# Editing a minibinder against MxaH

The target is the MxaH protein from Hyphomicrobium.

Target sequence: MLATLAVSTGCGDEAADDASSTSSTVVETGPSPHRLEWLKQTDAIAPEQWLASREAGRDLDLYDPSVGAMRRALDVAAARFRDQPRMIANRAVQLEEMLNEKNIDERAPAIIATLSEIPGQTRYVESFAALTQQYYNLRMEGLDRAQAVDALKRQNDPNQ

Starting binder: MKKKVPLEKYAEAYFSFVLNALKAQGKKVSREEARKLYNKLAKKFKEEEGPEIEDPREMLSFLVMSFPGLSREELNELYDEFDKKVEEIEK

The two are predicted to dock like this:
């Protein structure tokens, strides 16, 4: 190689060294984070890595600032809701897809941040999934994002 | 202590949630039709999440997205009823 061209070890151009050495890096791991449609319980990919990679359109490592920001947003949401970060991520992606089907372009990270702003109530809605459904209902009634959030905040105000 | 159990352990609680959610939506469905819907959703969940769960509410978070139009109060009541059924199952 070379192909060596490829390798100083000679001209066997083999791809062997090739490509086979480098080319197996992606395929040997599970699915690429940015290509996942759903984060399974058994996937080894962190929810923040998944969501941030989806937004970037490419796989991001755990030290990317976007992944760190997403981790902080998921931590806020997990403290606010009775759902695990993975479930929050899956529901946010599901809401994004439902909204996109109705020509409303909102992204899962923004959905998570937006719904985390809504204070909890002692008796009502405690899960992220339930709140995503309520947000969807209001958007389908014609409210824009700010109007829907404001409506949910008024419903949740414990001093009113 | 993270203990995974088969989804089927809580099947009656999940089915009851689906049936009650359909009723809360004002739908007139037979118990048999509700069971068919639950079986379809459970199959999809198992294909995506696997046959075991750590927290019974994982399936519930998946199910709730199939029942639009419920008020926050209705959903909280369904969640509370689900939790009671899980507690009965775990005794």
């Amino acid at each position: 190689m070379l192909a060596t061209l490829a390798v100083s070890t000679g001209c066997g151009d083999e791809a062997a060294d090739d490509a086979s050495s480098t080319s197996s890096t992606v395929v040997e791991t599970g699915p690429s984070p940015h290509r996942l449609e759903w984060l399974k319980q058994t996937d080894a990919i962190a929810p923040e890595q998944w969501l941030a990679s989806r937004e970037a359109g490419r796989d991001l490592d755990l030290y990317d600032p976007s992944v760190g920001a997403m981790r902080r947003a998921l931590d806020v949401a997990a403290a606010r809701f009775r759902d695990q970060p993975r479930m929050i991520a899956n529901r946010a992606v599901q809401l994004e897809e439902m909204l996109n089907e109705k020509n409303i372009d909102e992204r899962a990270p923004a959905i998570i941040a937006t719904l985390s702003e809504i204070p909890g109530q002692t008796r009502y809605v405690e899960s992220f999934a339930a709140l995503t459904q309520q947000y969807y209902n209001l958007r389908m009634e014609g409210l824009d994002r700010a109007q829907a959030v404001d409506a949910l905040k008024r419903q949740n105000d414990p001093n009113q | 202590m993270k203990k995974k159990v088969p989804l089927e352990k809580y099947a009656e609680a999940y089915f009851s949630f689906v049936l009650n959610a359909l009723k809360a939506q004002g739908k007139k469905v037979s118990r048999e039709e509700a069971r068919k819907l639950y079986n379809k959703l459970a199959k999809k969940f198992k294909e995506e999440e696997g046959p075991e769960i750590e927290d019974p509410r994982e399936m519930l978070s998946f199910l709730v997205m199939s029942f639009p139009g419920l008020s926050r109060e209705e959903l909280n009541e369904l969640y509370d009823e689900f939790d009671k059924k899980v507690e009965e199952i775990e005794k």

Every structure described here, and every gain, loss or lack of effect, is a computed prediction rather than a measurement.

## Round 1: S61D

S61D, in helix 3, ranks better than the starting design and becomes the template for further edits. Ser61 hydrogen-bonds to target Asp83, whereas Asp61 bonds to target Ser127 and rests against Ala129. These contacts apparently outweigh both the like charge of target Asp83 nearby and the loss of binder Tyr79's hydrogen bond to Ser127.

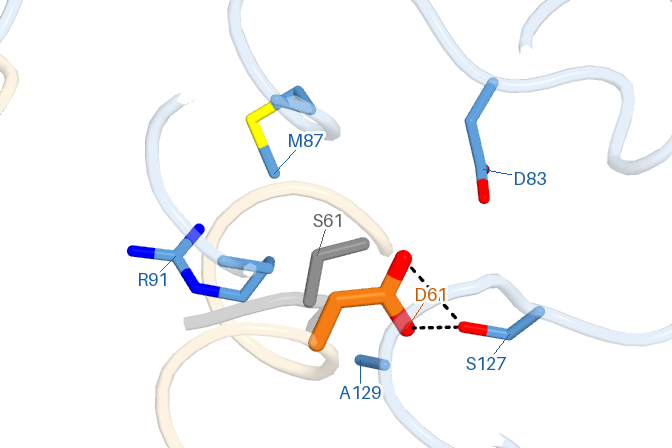
S61D, with the old side chain gray, the new one orange, and target residues including Asp83, Ser127 and Ala129 blue. The close-ups each come from a single predicted structure, whose polar contacts are dashed; some don't hold up in repeat predictions, and the text doesn't count them.

## Round 2: R72D

R72D, in helix 4, ranks worse. Arg72 forms a salt bridge with target Glu126, lies against Gln134 and hydrogen-bonds to Gln155 and Asn156. Asp72 keeps only the Gln155 bond, and binder Leu70 loses its backbone bond to Gln134. Aspartate is probably too short to span this patch.

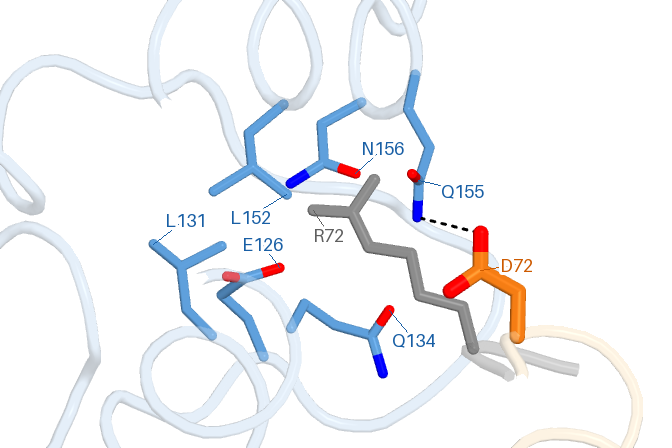
R72D among target Glu126, Gln134, Gln155 and Asn156.

## Round 3: G69A and Y79F

Together, G69A and Y79F rank far worse. In the template, the backbone of loop residue Gly69 bonds to target Asn137, and Tyr79 in helix 4 touches target Ser127. The variant cannot be placed reliably on the target, so contacts cannot show which edit is responsible.

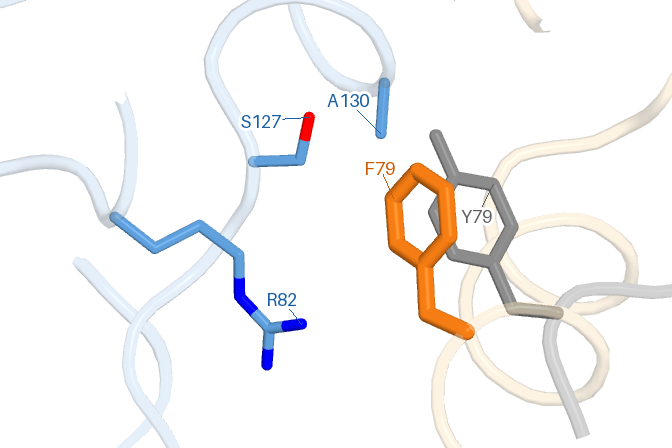
Y79F near target Arg82, Ser127 and Ala130.

## Round 4: L70Y

With L70Y, the design ranks worse. The backbone of loop residue Leu70 hydrogen-bonds to target Gln134 and Asn137, but Tyr70 holds only Asn137. Binder Glu58 also loses contact with target Met87. The new side chain may alter how the loop sits.

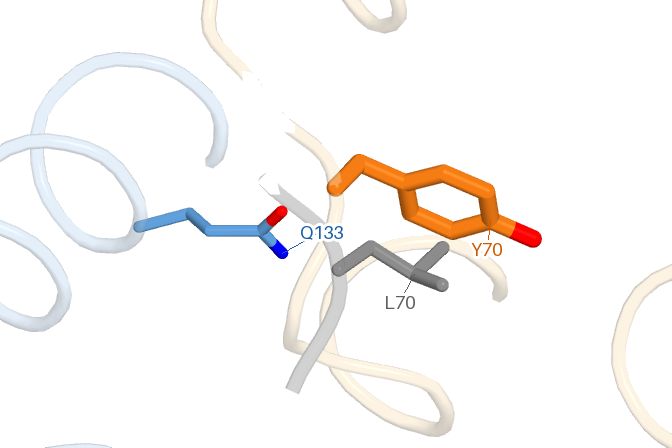
L70Y beside target Gln133, with the old binder laid onto the new pose.

## Round 5: D61W

D61W ranks far worse. Asp61 engages target Ser127 and Ala129, while the tryptophan variant has no dependable pose. Since serine and aspartate both fit here, the bulky ring probably lacks room.

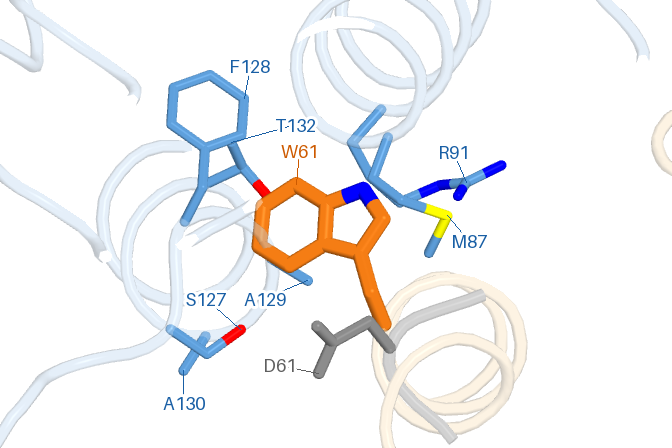
D61W laid onto the earlier pose, near target Met87, Arg91, Ser127 and Ala129.

## Round 6: K4W and L75I

The pair K4W and L75I ranks worse. Trp4, in a loop, leans on target Gln41, which Lys4 only grazes. In helix 4, Ile75 meets target Ala130 and Gln133 just as leucine does. Binder Asp61 gains contact with target Arg91, and binder Tyr79 regains its bond to target Ser127, so the contacts do not explain the decline.

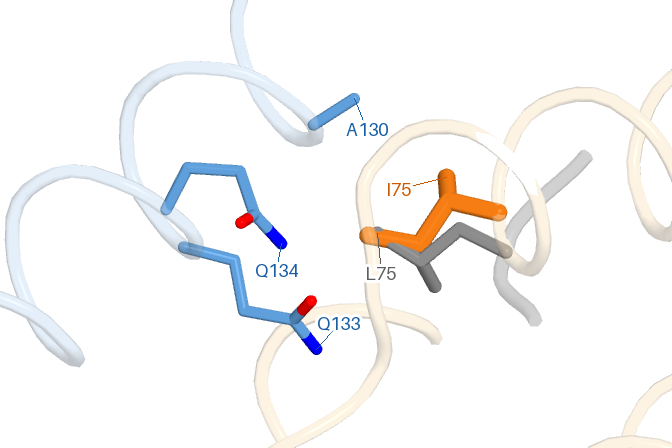
L75I with target Ala130, Gln133 and Gln134.

## Round 7: L75A

L75A ranks worse. Leu75 covers target Ala130 and Gln133, but alanine scarcely reaches Ala130, and binder Val64 loses its backbone bond to Gln133. New hydrogen bonds from binder Pro68 and Tyr79, to target Asn137 and Ser127 respectively, seem unable to replace the lost packing.

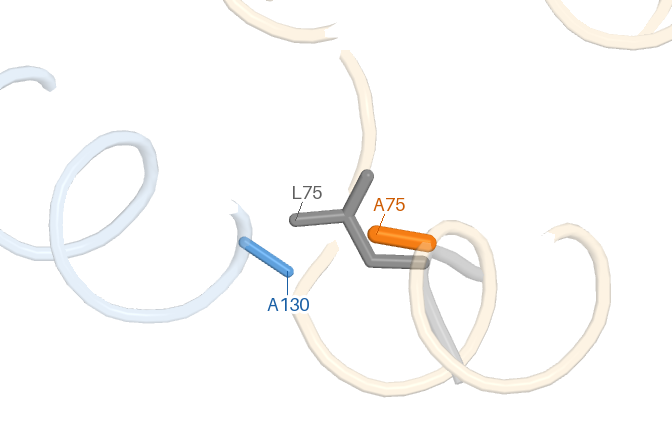
L75A near target Ala130, with the old binder laid onto the new pose.

## Round 8: L75F and Y79D

Combining L75F with Y79D ranks worse. Phe75 keeps target Ala130 but gives up Gln133, and Asp79 loses tyrosine's contact with target Ser127. The salt bridge from binder Glu58 to target Arg86 also goes, as does the bond from binder Leu70 to target Gln134. Either edit could be responsible.

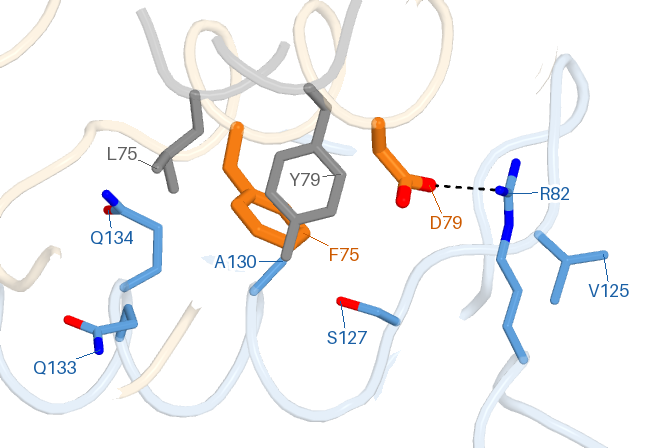
L75F and Y79D with target Ser127, Ala130 and Gln133.

## Round 9: P68S and R72Y

The variant carrying P68S and R72Y ranks far worse. In the template, loop residue Pro68 sits against target Tyr136, and Arg72 reaches target Glu126, Gln134, Gln155 and Asn156. No trustworthy pose emerges for the variant. A looser loop and the loss of arginine's polar contacts are both plausible causes.

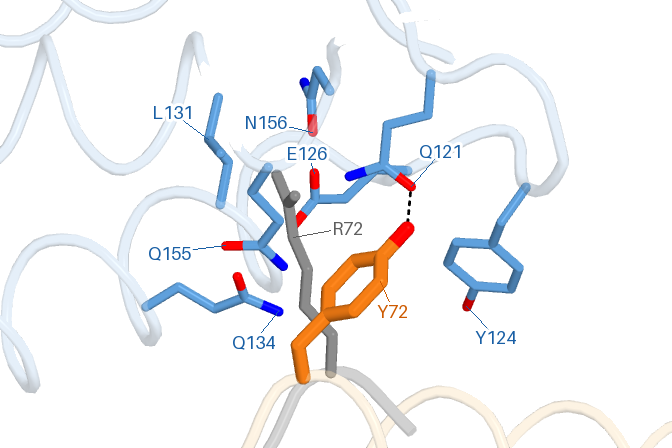
R72Y among target Tyr124, Glu126, Gln134, Gln155 and Asn156.

## Round 10: E47R and G69E

E47R with G69E ranks worse. Glu47, in helix 2, brushes target Lys40, and Gly69 bonds to target Asn137; neither replacement makes a lasting contact. Binder Asp61 also loses its bond to target Ser127, and binder Met65 leaves target Gln94. Repulsion from Lys40 or strain in the loop could contribute.

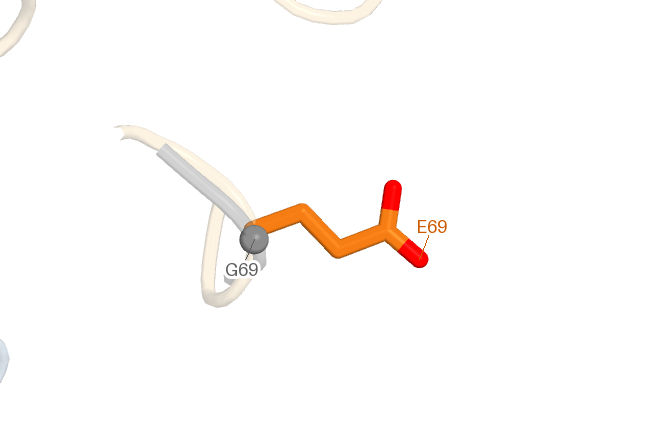
G69E, with the old binder laid onto the new pose and no target residue close enough to draw.

## Round 11: K44R and E47Q

K44R and E47Q, both in helix 2, rank far better and give the new template. Lys44 has no stable partner, whereas Arg44 lies against target Trp38, despite the like charge of target Arg91 nearby. Gln47 trades a glancing touch on target Lys40 for contact with Trp38 and a backbone-to-backbone hydrogen bond with Gln41.

The binder shifts: its Glu48 now engages target Arg86 and Asn90, its Glu58 releases Arg86 and Met87, and its Asp61 leaves Ala129. Closer seating of helix 2 may explain the gain, though neither edit can be credited alone.

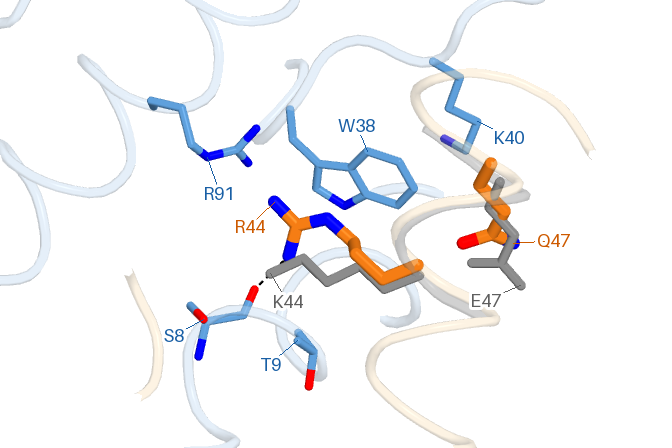
K44R and E47Q near target Trp38, Lys40 and Arg91, with the old binder laid onto the new pose.

## Round 12: L22I and Q47E

With L22I and Q47E, the design ranks far better, and both edits enter the template. Position 22, in helix 1, has no lasting target contact before or after. The restored Glu47 keeps the backbone bond with target Gln41 and moves from Trp38 to the oppositely charged Lys40.

Binder Arg72 gives up its salt bridge to target Glu126 and settles against Tyr124 and Gln134, while binder Glu73 hydrogen-bonds to Tyr124. Charge pairing, altered packing inside the binder, or both may lie behind the gain.

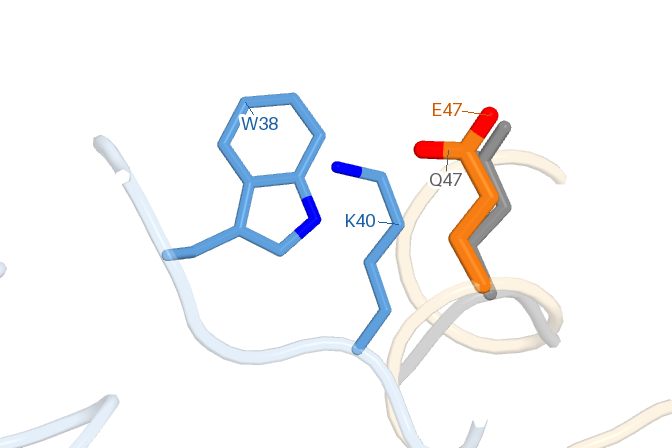
Q47E with target Trp38 and Lys40.

## Round 13: F67Y and L70Q

The loop edits F67Y and L70Q rank far worse. Both positions keep their backbone bonds, and Gln70 adds a hydrogen bond to target Gln133. However, the pose moves: binder Phe45 and Glu49 meet target Trp38 as Arg44 leaves it, and binder Glu47 loses target Lys40. The rearrangement of helix 2 probably costs more than the added bonds return.

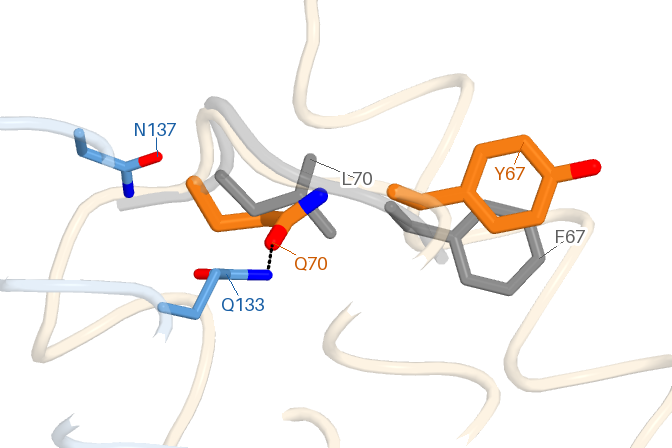
F67Y and L70Q with target Gln133 and Asn137.

## Round 14: G69S and Y79V

G69S plus Y79V ranks far worse. Ser69 lacks glycine's backbone bond to target Asn137, and Val79 lacks tyrosine's contact with target Val125. Binder Glu47 also parts from target Lys40, and binder Arg72 and Glu73 lose contacts with target Tyr124. The effects of the two edits cannot be separated.

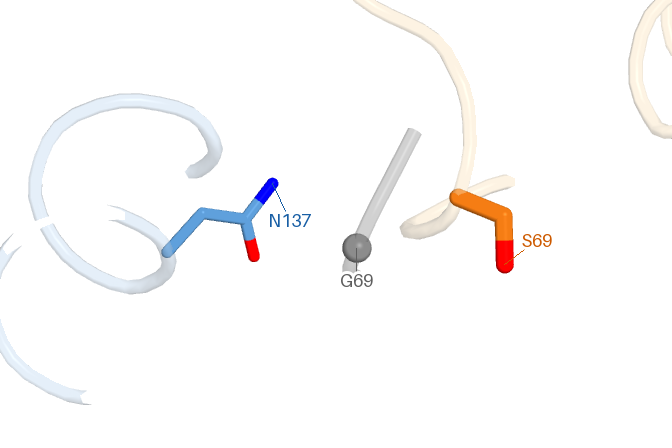
G69S beside target Asn137.

## Round 15: L70N

L70N ranks far worse. Asn70 keeps the backbone bond to target Gln134 but drops the one to Asn137. In the shifted pose, binder Glu49 replaces Arg44 on target Trp38, and binder Glu47 leaves target Lys40. Leucine's hydrophobic side chain may help position the loop and, through it, the whole binder.

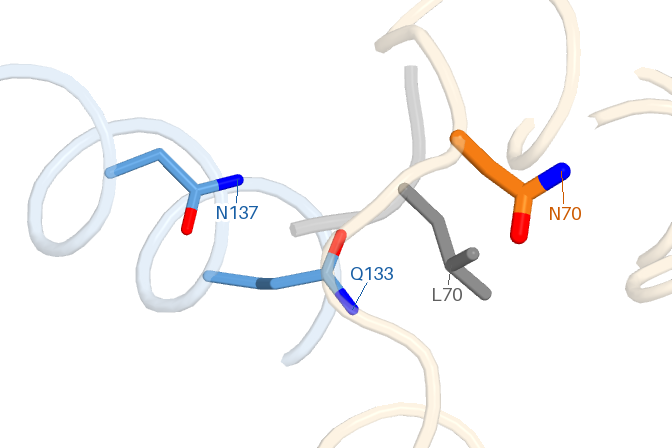
L70N with target Gln133 and Asn137.

## Round 16: F62Y and S71R

Applied together, F62Y and S71R rank far worse. In helix 3, Phe62 rests on target Arg91, whereas Tyr62 meets Trp38. In the loop, Arg71 loses serine's faint contact with target Gln134. The pose shifts, and binder Arg44 and Glu47 leave target Trp38 and Lys40, which may account for the drop.

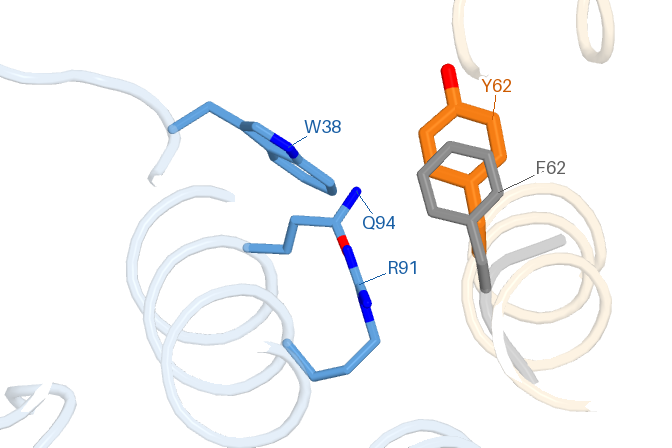
F62Y among target Trp38, Arg91 and Gln94.

## Round 17: L70Y

Repeated on the current template, L70Y ranks far worse. As in round 4, the backbone keeps its bond to target Asn137 and loses Gln134. Binder Arg72 and Glu73 also come away from target Tyr124, suggesting that the disturbance spreads into helix 4.

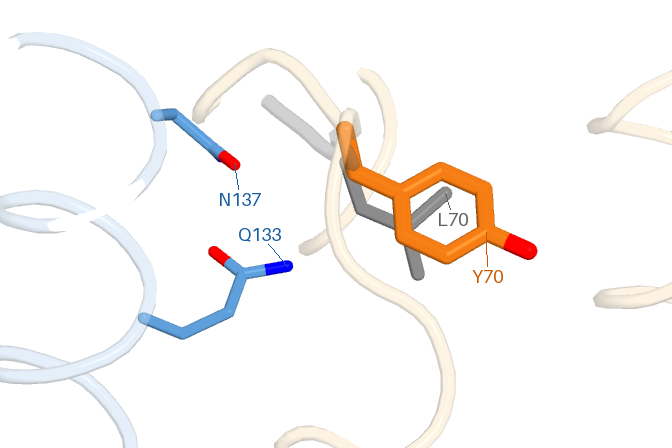
L70Y with target Gln133 and Asn137.

## The resulting design

The best design comes from round 12 and ranks far better than the start, with a confidently predicted interface. It carries L22I, K44R and S61D, with position 47 back at its original glutamate.

Final binder: MKKKVPLEKYAEAYFSFVLNAIKAQGKKVSREEARKLYNKLAKRFKEEEGPEIEDPREMLDFLVMSFPGLSREELNELYDEFDKKVEEIEK

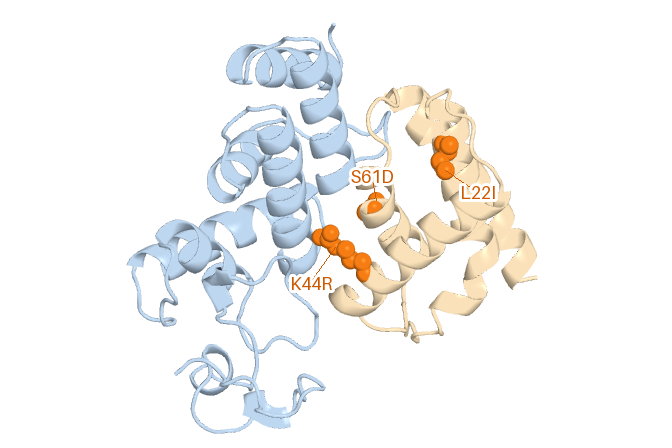
The final complex, with the target pale blue, the binder pale orange and side chains that differ from the start as orange spheres.

## What MxaH wants from a binder

The predictions favor a helix 2 that places Arg44 on target Trp38 and Glu47 on target Lys40, with backbone bonds to Gln41. Binder Glu48 and Glu49 add salt bridges to target Arg91 and Arg86. Arg44 and the off-interface Ile22 each arrive with another edit, so their individual value is unknown.

In helix 3, the models favor a small polar residue at 61, preferably aspartate, bonding to target Ser127. The binder's hydrophobic Phe62, Val64 and Met65 cover the target surface around Arg91, Leu95 and Ala129.

The following loop meets target Gln133, Gln134 and Asn137 through its backbone, yet its side chains matter: leucine outranks tyrosine and asparagine at 70. Gly69 also looks worth keeping, though its replacements all come in paired edits.

In helix 4, the predictions favor the long, polar Arg72 reaching target Gln155 and Asn156, and leucine at 75 against target Gln133. Binder Glu73, Asn76 and Tyr79 hold the target loop around Tyr124 and Val125.

The predictions argue against tryptophan at 61, aspartate at 72 and alanine at 75, and against edits that pull binder Arg44 and Glu47 off their partners, even when new contacts form elsewhere.